# Side-chain edits in a minibinder against a Penicillium DUF124 protein

The target, a DUF124 domain-containing protein from Penicillium, has the sequence: MPQGTGTLTSDKGRVLGQFEVEGAQYIFVGNLTGFGQSFSIPNADVTYDAADQLHKESEGFEELPMEKDQIELRLKNGVAITGGFDMPFSDSEVKKGTIVGGGGKWLKL

The starting design, a 90-residue minibinder, has the sequence: DNLEVFLILFGLEDFKDNIKENFDFLKDFITGRSLDVTLKDADGNPATLTATYDPDSNTLIVIIKVGDKTVTFRFTKKGDNIKLTVEEEQ

This is the structural model for those sequences.
Amino acid sequence: MPQGTGTLTSDKGRVLGQFEVEGAQYIFVGNLTGFGQSFSIPNADVTYDAADQLHKESEGFEELPMEKDQIELRLKNGVAITGGFDMPFSDSEVKKGTIVGGGGKWLKL
Amino acid sequence: DNLEVFLILFGLEDFKDNIKENFDFLKDFITGRSLDVTLKDADGNPATLTATYDPDSNTLIVIIKVGDKTVTFRFTKKGDNIKLTVEEEQ
């Protein structure tokens, strides 16, 4: 399965990703629902079936449970962004059963 | 050190056209902030891309730094037209 690499950050639920995909630079701009705290993922991966799935139209996330040490954002078109936080959250910051949703869109640079 | 070769090496081959086509998207995203992106070529040589917006001139300013070289792209929108100026600095 094709894969790109980069970074992902959230500033209070405002998501910015930057990835190298097939020799080109892409950004992902979106929002999270269900979890509003800021984080940084210095080594993120994006997986896809075809690069044209990384498009400018808005795509929603599948609603998934959130973990303290990593995130998985699955766009409904099959694209997935995954990675470990630079600083894992505590139990008081991420309660068991916290569900993350939202969505975003891509821009090729 | 051709500018176009440099852009290709960092995955920015269509960069100028992509910024023009997405001017309003980027303006709305970066208003009051900056877009800061770290890039690498295939050999791991780093570059930075910083984008800001100047509302007085309706200009997206994109600065790319690689080693000692700085390249500044200014995309100014007037009506439906976008003019680009490029300045290179050693």

The site lies mostly on the target's strands, where hydrophobic Leu16, Ile27, Val29 and Leu107 are accompanied by polar Gln18 and Gln25 and basic Arg14, Lys105 and Lys108. Lys56 and Leu109 contribute from loops. The binder meets this surface mainly with its second helix, the following loop and its first strand. All structures and effects on binding described here are computed, and none has been tested by experiment.

## F10T+N18Y+V37H+T38W

F10T+N18Y+V37H+T38W probably impairs binding severely, and no reliable pose emerges. In the starting design, Asn18 hydrogen-bonds to the backbone of target Lys108 and Leu109, Val37 and Thr38 meet target Gln18, and Phe10 grazes target Gln25. Three larger rings may crowd these contacts, but no single edit can be blamed.

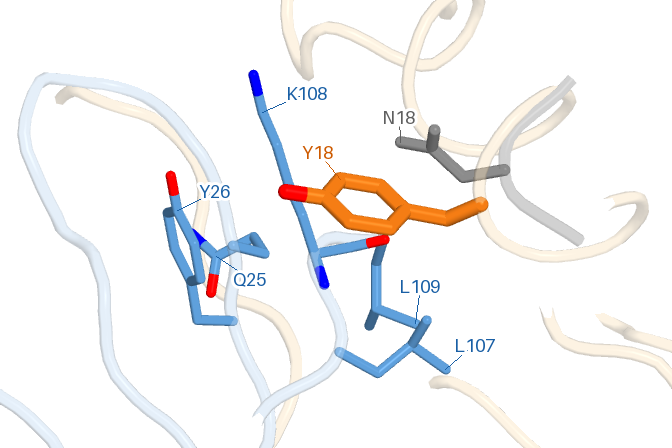
N18Y, overlaid on the earlier pose near target Leu107, Lys108 and Leu109, with the old side chain gray, the new one orange and target residues blue. The close-ups each come from a single predicted structure, whose polar contacts are dashed; the text counts only contacts that most of the models share.

## F29I+R33Q+V37N+L39Y

After F29I+R33Q+V37N+L39Y, predicted affinity is far lower, with no dependable placement. Binder Phe29 ordinarily rests on target Leu16 and Val29, while Val37 and Leu39 lie against target Gln18 and Gln25. Disturbing this packing may outweigh any relief from removing Arg33's positive charge near target Arg14.

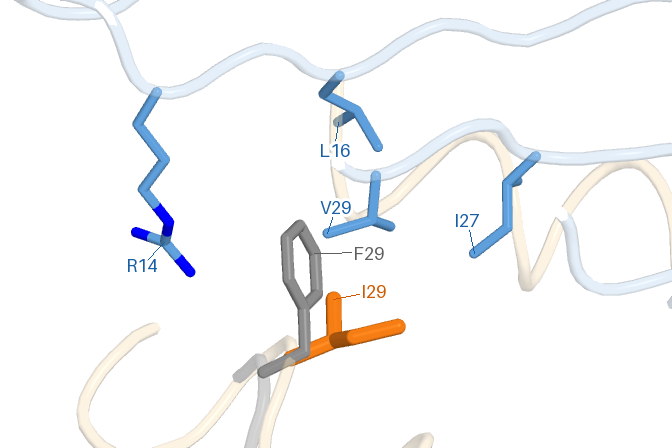
F29I, overlaid on the earlier pose beside target Leu16 and Val29.

## F29W

With F29W in place, modeled binding is stronger than for the starting design. The tryptophan, in the second helix, keeps phenylalanine's contacts with target Leu16 and Val29, adds packing and a backbone hydrogen bond with target Arg14, and hydrogen-bonds to the backbone of target Gly30. An indole offers both a broader face and an NH donor, which plausibly suits a hydrophobic patch with a polar rim.

Elsewhere, binder Asp14 gains a salt bridge to target Lys108 and Asn22 a hydrogen bond to target Lys105, while Gly11 and Leu12 release target Gln25 and Asn18 loses its bond to target Leu109. This becomes the best design so far.

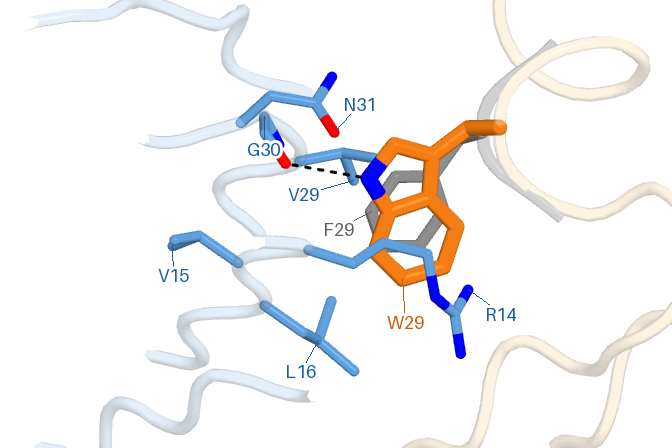
F29W near target Arg14, Leu16, Val29 and Gly30, with the old binder overlaid on the new pose.

## N22L+R33I+S34N+V37R

The model indicates that N22L+R33I+S34N+V37R greatly weakens the interface, leaving the pose uncertain. Leucine cannot reproduce Asn22's hydrogen bond to target Lys105. The other edits alter two loop residues touching target Arg14 and put a long cation where valine meets target Gln18, so several causes are possible.

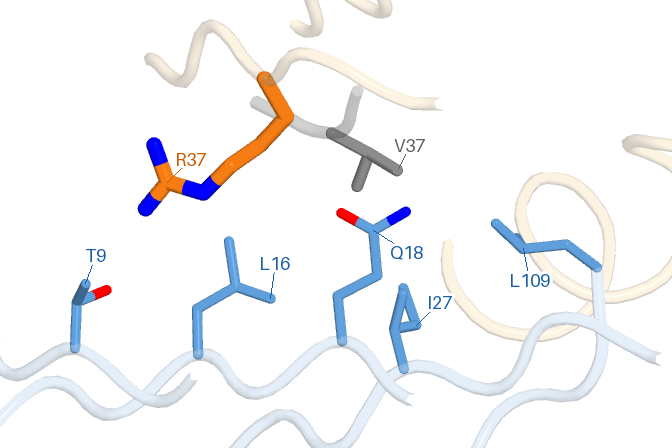
V37R, overlaid on the earlier pose among target Leu16, Gln18 and Ile27.

## F25R

Engineered into the best design so far, F25R is predicted to loosen binding drastically, and no convincing complex forms. Binder Phe25 lies against target Val29 and Lys105. Arginine likely fails here because it both removes an aromatic packing surface and brings positive charge beside a lysine.

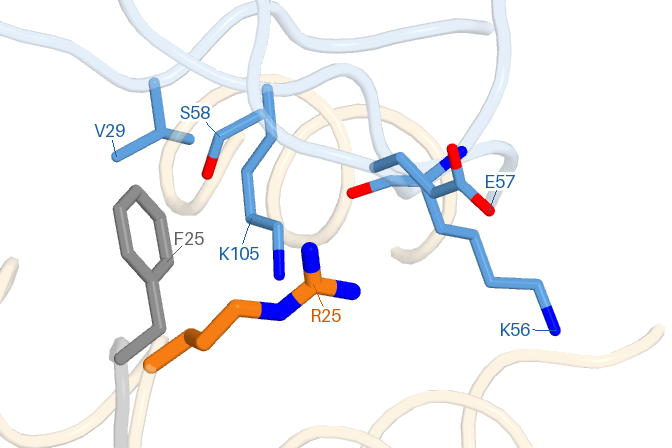
F25R, overlaid on the earlier pose near target Val29 and Lys105.

## E13L+D14N+W29L+R33N

E13L+D14N+W29L+R33N is a probable major impairment, without a trustworthy pose. Neutralizing Asp14 forfeits its salt bridge to target Lys108, and leucine lacks Trp29's broad ring and hydrogen-bond donor. Either could matter, as could the changes at Glu13, near target Leu109, and Arg33, against target Arg14.

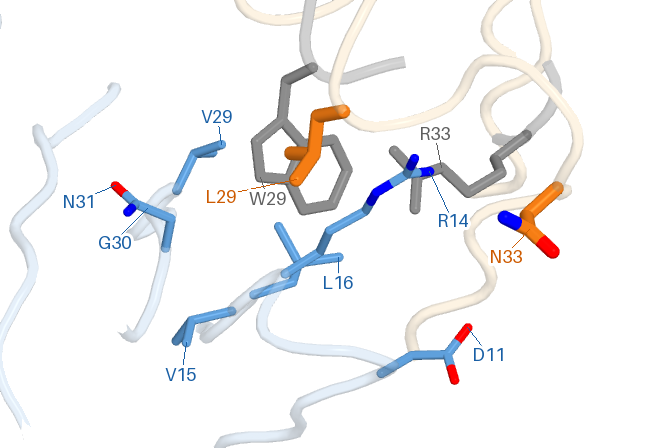
W29L and R33N near target Arg14, Leu16, Val29 and Gly30.

## E13L

After E13L alone, computed affinity is lower than for the best design so far. Both side chains merely brush target Leu109, so the contacts do not explain the decline. Losing a negative charge near a basic site is one possibility.

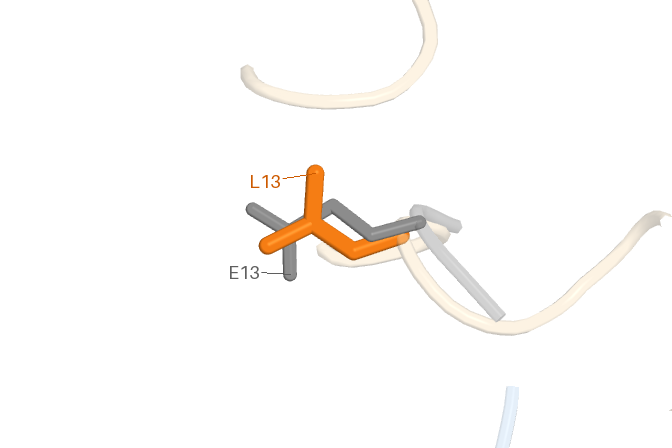
E13L, with no target residue close enough to be drawn.

## N22T

With N22T in place, predicted binding is much weaker and the pose is unresolved. Binder Asn22 hydrogen-bonds to target Lys105 and lies against target Leu107. Threonine is also polar, but it is shorter and its branched shape suits a helix poorly, so reach and geometry may count for more than polarity alone.

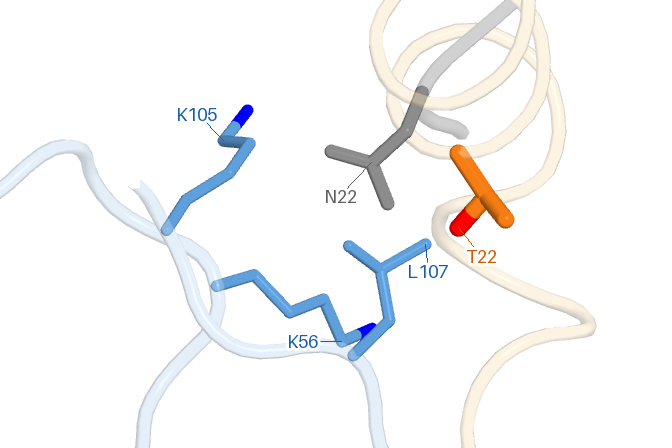
N22T, overlaid on the earlier pose near target Lys56, Lys105 and Leu107.

## L12T+E13D+E21F+S34N

Modeling suggests that L12T+E13D+E21F+S34N badly weakens the interface, with no credible arrangement remaining. Phenylalanine cannot maintain Glu21's salt bridge to target Lys56. Leu12's packing on target Leu109 is also at risk, as are the contacts of Glu13 and Ser34, and these effects cannot be separated.

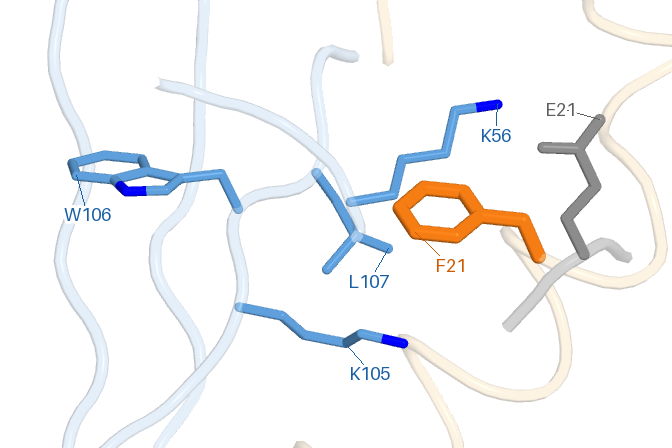
E21F, overlaid on the earlier pose near target Lys56 and Lys105.

## N18D+R33K+L39F+P55A

Introduced into the best design so far, N18D+R33K+L39F+P55A tightens predicted binding. Asp18 retains asparagine's hydrogen bond to the backbone of target Lys108, and adds a salt bridge to target Lys56 and packing on target Leu107. Lys33 pairs with target Asp11, although it still sits near the like charge of target Arg14. Phe39 touches the target only lightly, and position 55 has no persistent contact before or after.

Binder Phe15 gains packing on target Ile27 and Leu107, and Asp14 on target Lys108, while Leu12 and Asn22 lose packing. The new charge pairs are an appealing explanation, but neither is tested alone. All four edits join F29W in the best design so far.

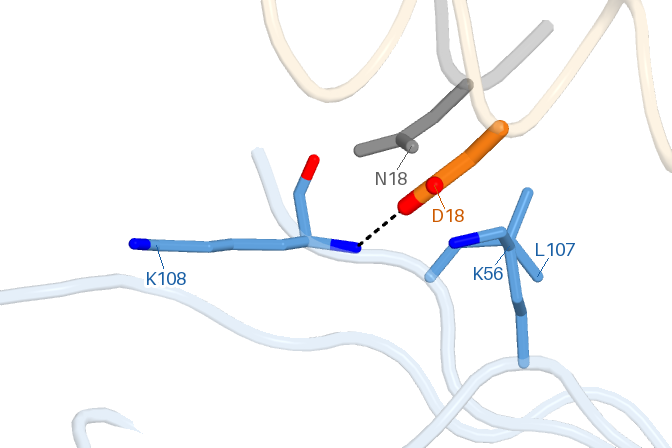
N18D beside target Lys56, Leu107 and Lys108.

## F25W+L26F+S34Y+V37A

F25W+L26F+S34Y+V37A likely causes a large loss of binding, and the binder finds no reliable position. Larger rings replace Phe25, against target Val29 and Lys105, Leu26, against target Leu107, and Ser34, beside target Arg14. Alanine trims Val37, which now packs against target Leu16 and Ile27. Crowding and lost packing may both contribute.

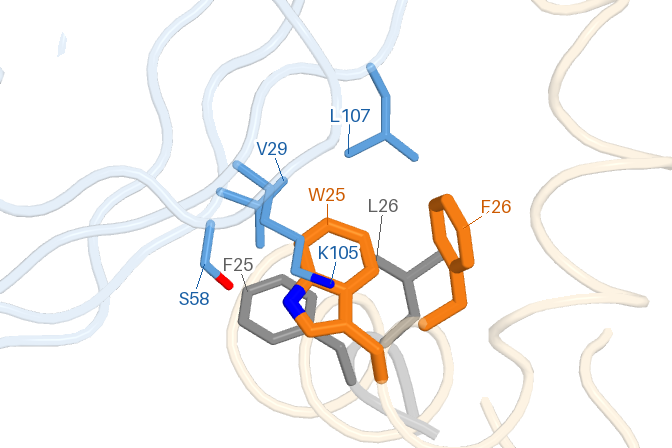
F25W and L26F, overlaid on the earlier pose near target Val29, Lys105 and Leu107.

## D14E+E21N+L26F+L35F

After D14E+E21N+L26F+L35F, expected affinity falls sharply and the pose is in doubt. The mutant lengthens the acid paired with target Lys108 and neutralizes the one at position 21 paired with target Lys56. It also enlarges two leucines resting on target Leu107, Leu16 and Ile27, where rigid rings may fit poorly.

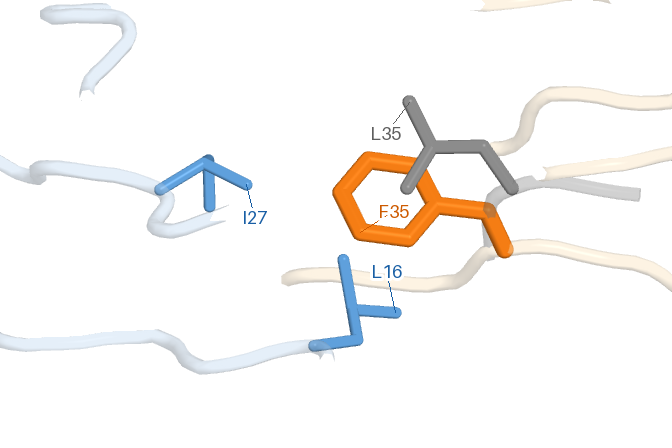
L35F beside target Leu16 and Ile27.

## D14T

With D14T in place, modeled binding is weaker than for the best design so far. Aspartate packs against target Lys108 and forms a salt bridge with it, whereas threonine scarcely reaches it. This single edit supports a role for negative charge at this helix position.

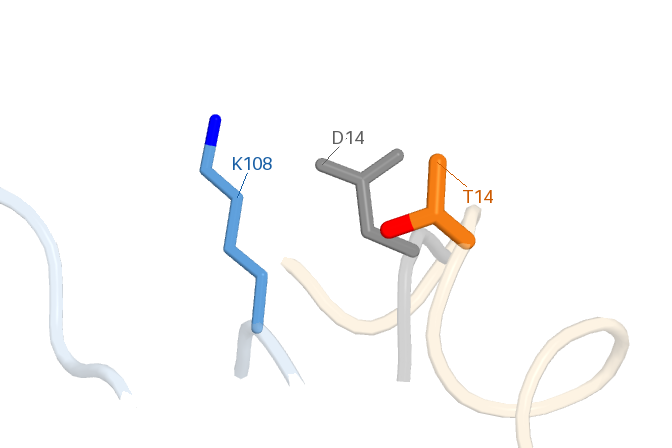
D14T beside target Lys108.

## L35S

The model has L35S weakening the interface profoundly, with no dependable pose. From the first strand, binder Leu35 covers target Leu16 and Ile27. Small, polar serine would leave that hydrophobic surface poorly covered, which probably explains the loss.

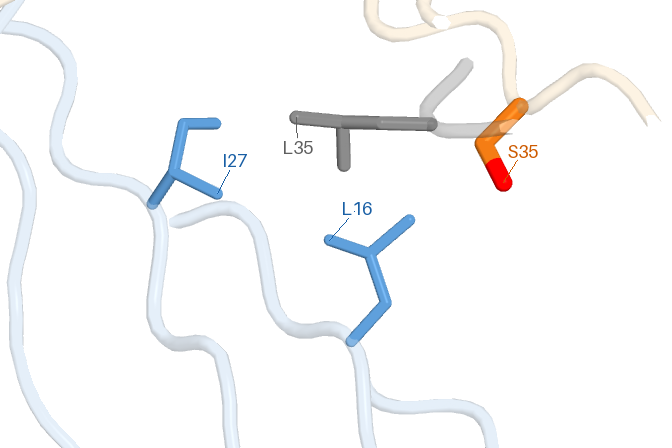
L35S beside target Leu16 and Ile27.

## E21R+F25L+I30A+D36N

Built into the best design so far, E21R+F25L+I30A+D36N is expected to loosen binding greatly, leaving no clear placement. Arginine turns Glu21's attraction to target Lys56 into potential repulsion, and leucine removes the ring lying on target Val29 and Lys105. Binder Ile30 and Asp36 make only glancing contacts, though their edits may also contribute.

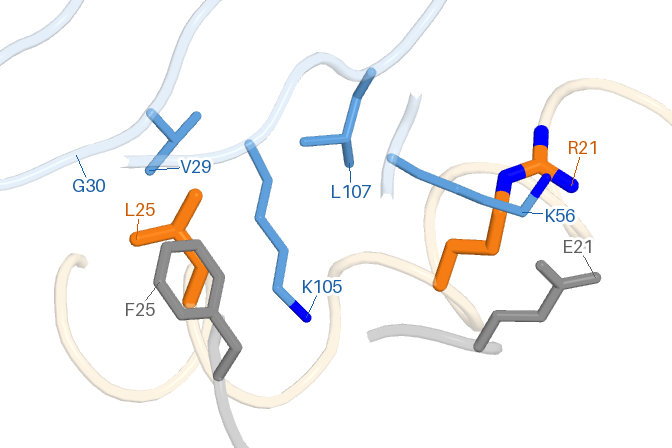
F25L and E21R, overlaid on the earlier pose near target Val29, Lys56 and Lys105.

## L12I+E21D+T38L+F39W

L12I+E21D+T38L+F39W is a probable impairment. Asp21 keeps the salt bridge to target Lys56 but loses glutamate's packing, and Ile12 loses a faint contact with target Leu109. Leu38 preserves the backbone hydrogen bond to target Gln18, and Trp39 gains packing on target Gln25 and Leu109. However, binder Asp14 and Phe15 stop packing on target Lys108, and Leu35 on target Ile27, suggesting that a local gain comes at a wider cost.

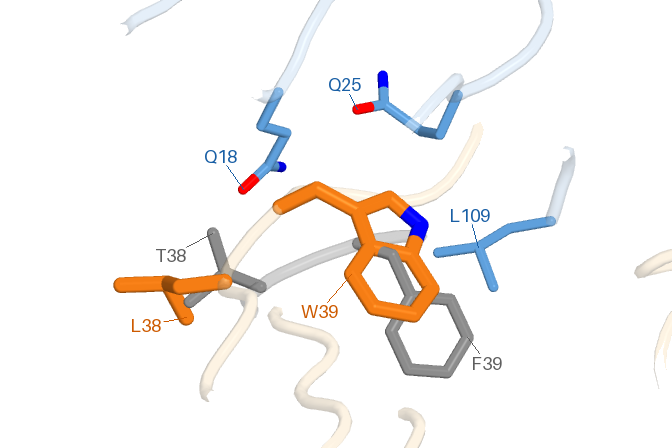
F39W and T38L near target Gln18, Gln25 and Leu109.

## I30D

After I30D, predicted affinity is far lower, and no convincing pose remains. Binder Ile30 only grazes target Arg14, so direct contacts do not account for this. Although an acid might seem to suit that arginine, isoleucine may be needed to support the binder's own fold.

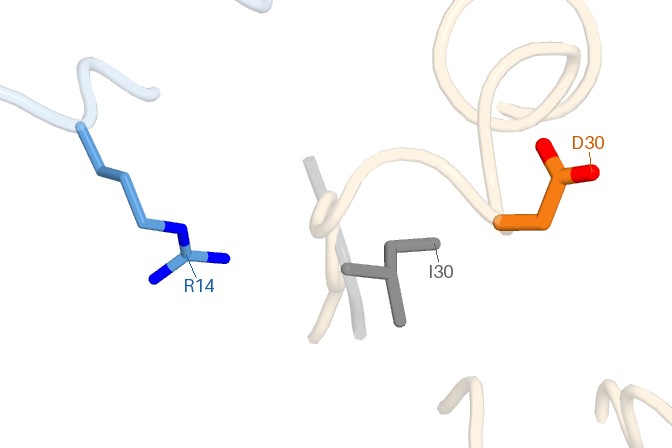
I30D, overlaid on the earlier pose near target Arg14.

## D14S+D18S+F39M+L49Y

With D14S+D18S+F39M+L49Y in place, computed binding is much weaker. Ser14 hydrogen-bonds to the backbone of target Lys108 and Ser18 still packs on target Leu107, but the salt bridges to target Lys108 and Lys56 disappear, along with position 18's hydrogen bond. Met39 packs on target Gln25 and Leu109, while Tyr49 loses leucine's slight contact. Binder Phe15 also lifts off target Ile27, Leu107 and Lys108. The lost acids are plausible causes within this combined change.

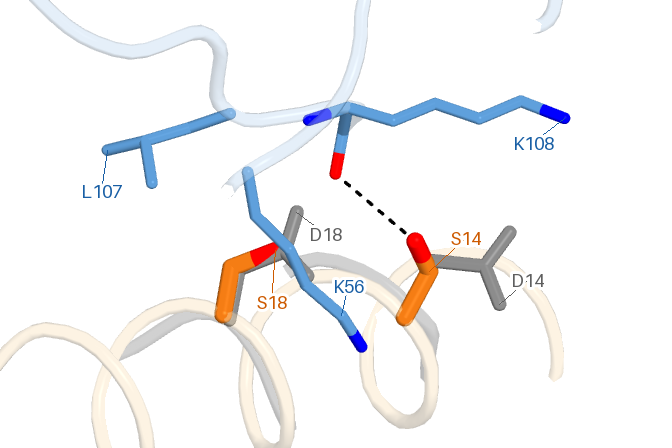
D18S and D14S near target Lys56, Leu107 and Lys108.

## The resulting design

The best design overall carries N18D+F29W+R33K+L39F+P55A. It is predicted to bind far better than the starting design, and its interface is modeled with confidence.

Its sequence is: DNLEVFLILFGLEDFKDDIKENFDFLKDWITGKSLDVTFKDADGNPATLTATYDADSNTLIVIIKVGDKTVTFRFTKKGDNIKLTVEEEQ

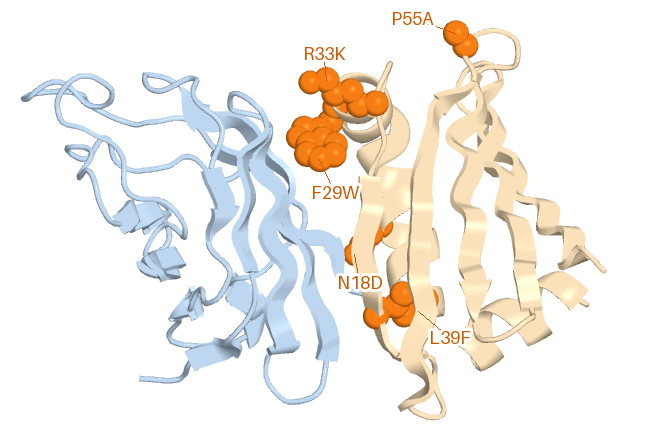
The whole final complex, with the target pale blue, the binder pale orange and side chains that differ from the start as orange spheres.

## What this target wants from a binder

The predictions favor a hydrophobic center. Binder Phe15, Phe25, Leu26, Leu35 and Val37 cover target Leu16, Ile27, Val29, Leu107 and Leu109. Tryptophan at position 29 extends that cover and adds hydrogen bonding, and it is the one improvement traced to a single edit.

Around this center, they favor acids at binder positions 14, 18 and 21 facing target Lys108 and Lys56, asparagine at 22 for target Lys105, and possibly lysine at 33 for target Asp11. Binder Ser34 and Thr38 add backbone hydrogen bonds to target Arg14 and Gln18.

The clearest things to avoid are a positive charge at binder position 25, a small polar residue at 35, threonine at 14 or 22, and, less certainly, several bulky substitutions at once. The models also favor keeping Glu13 and Ile30, even though both hardly touch the target.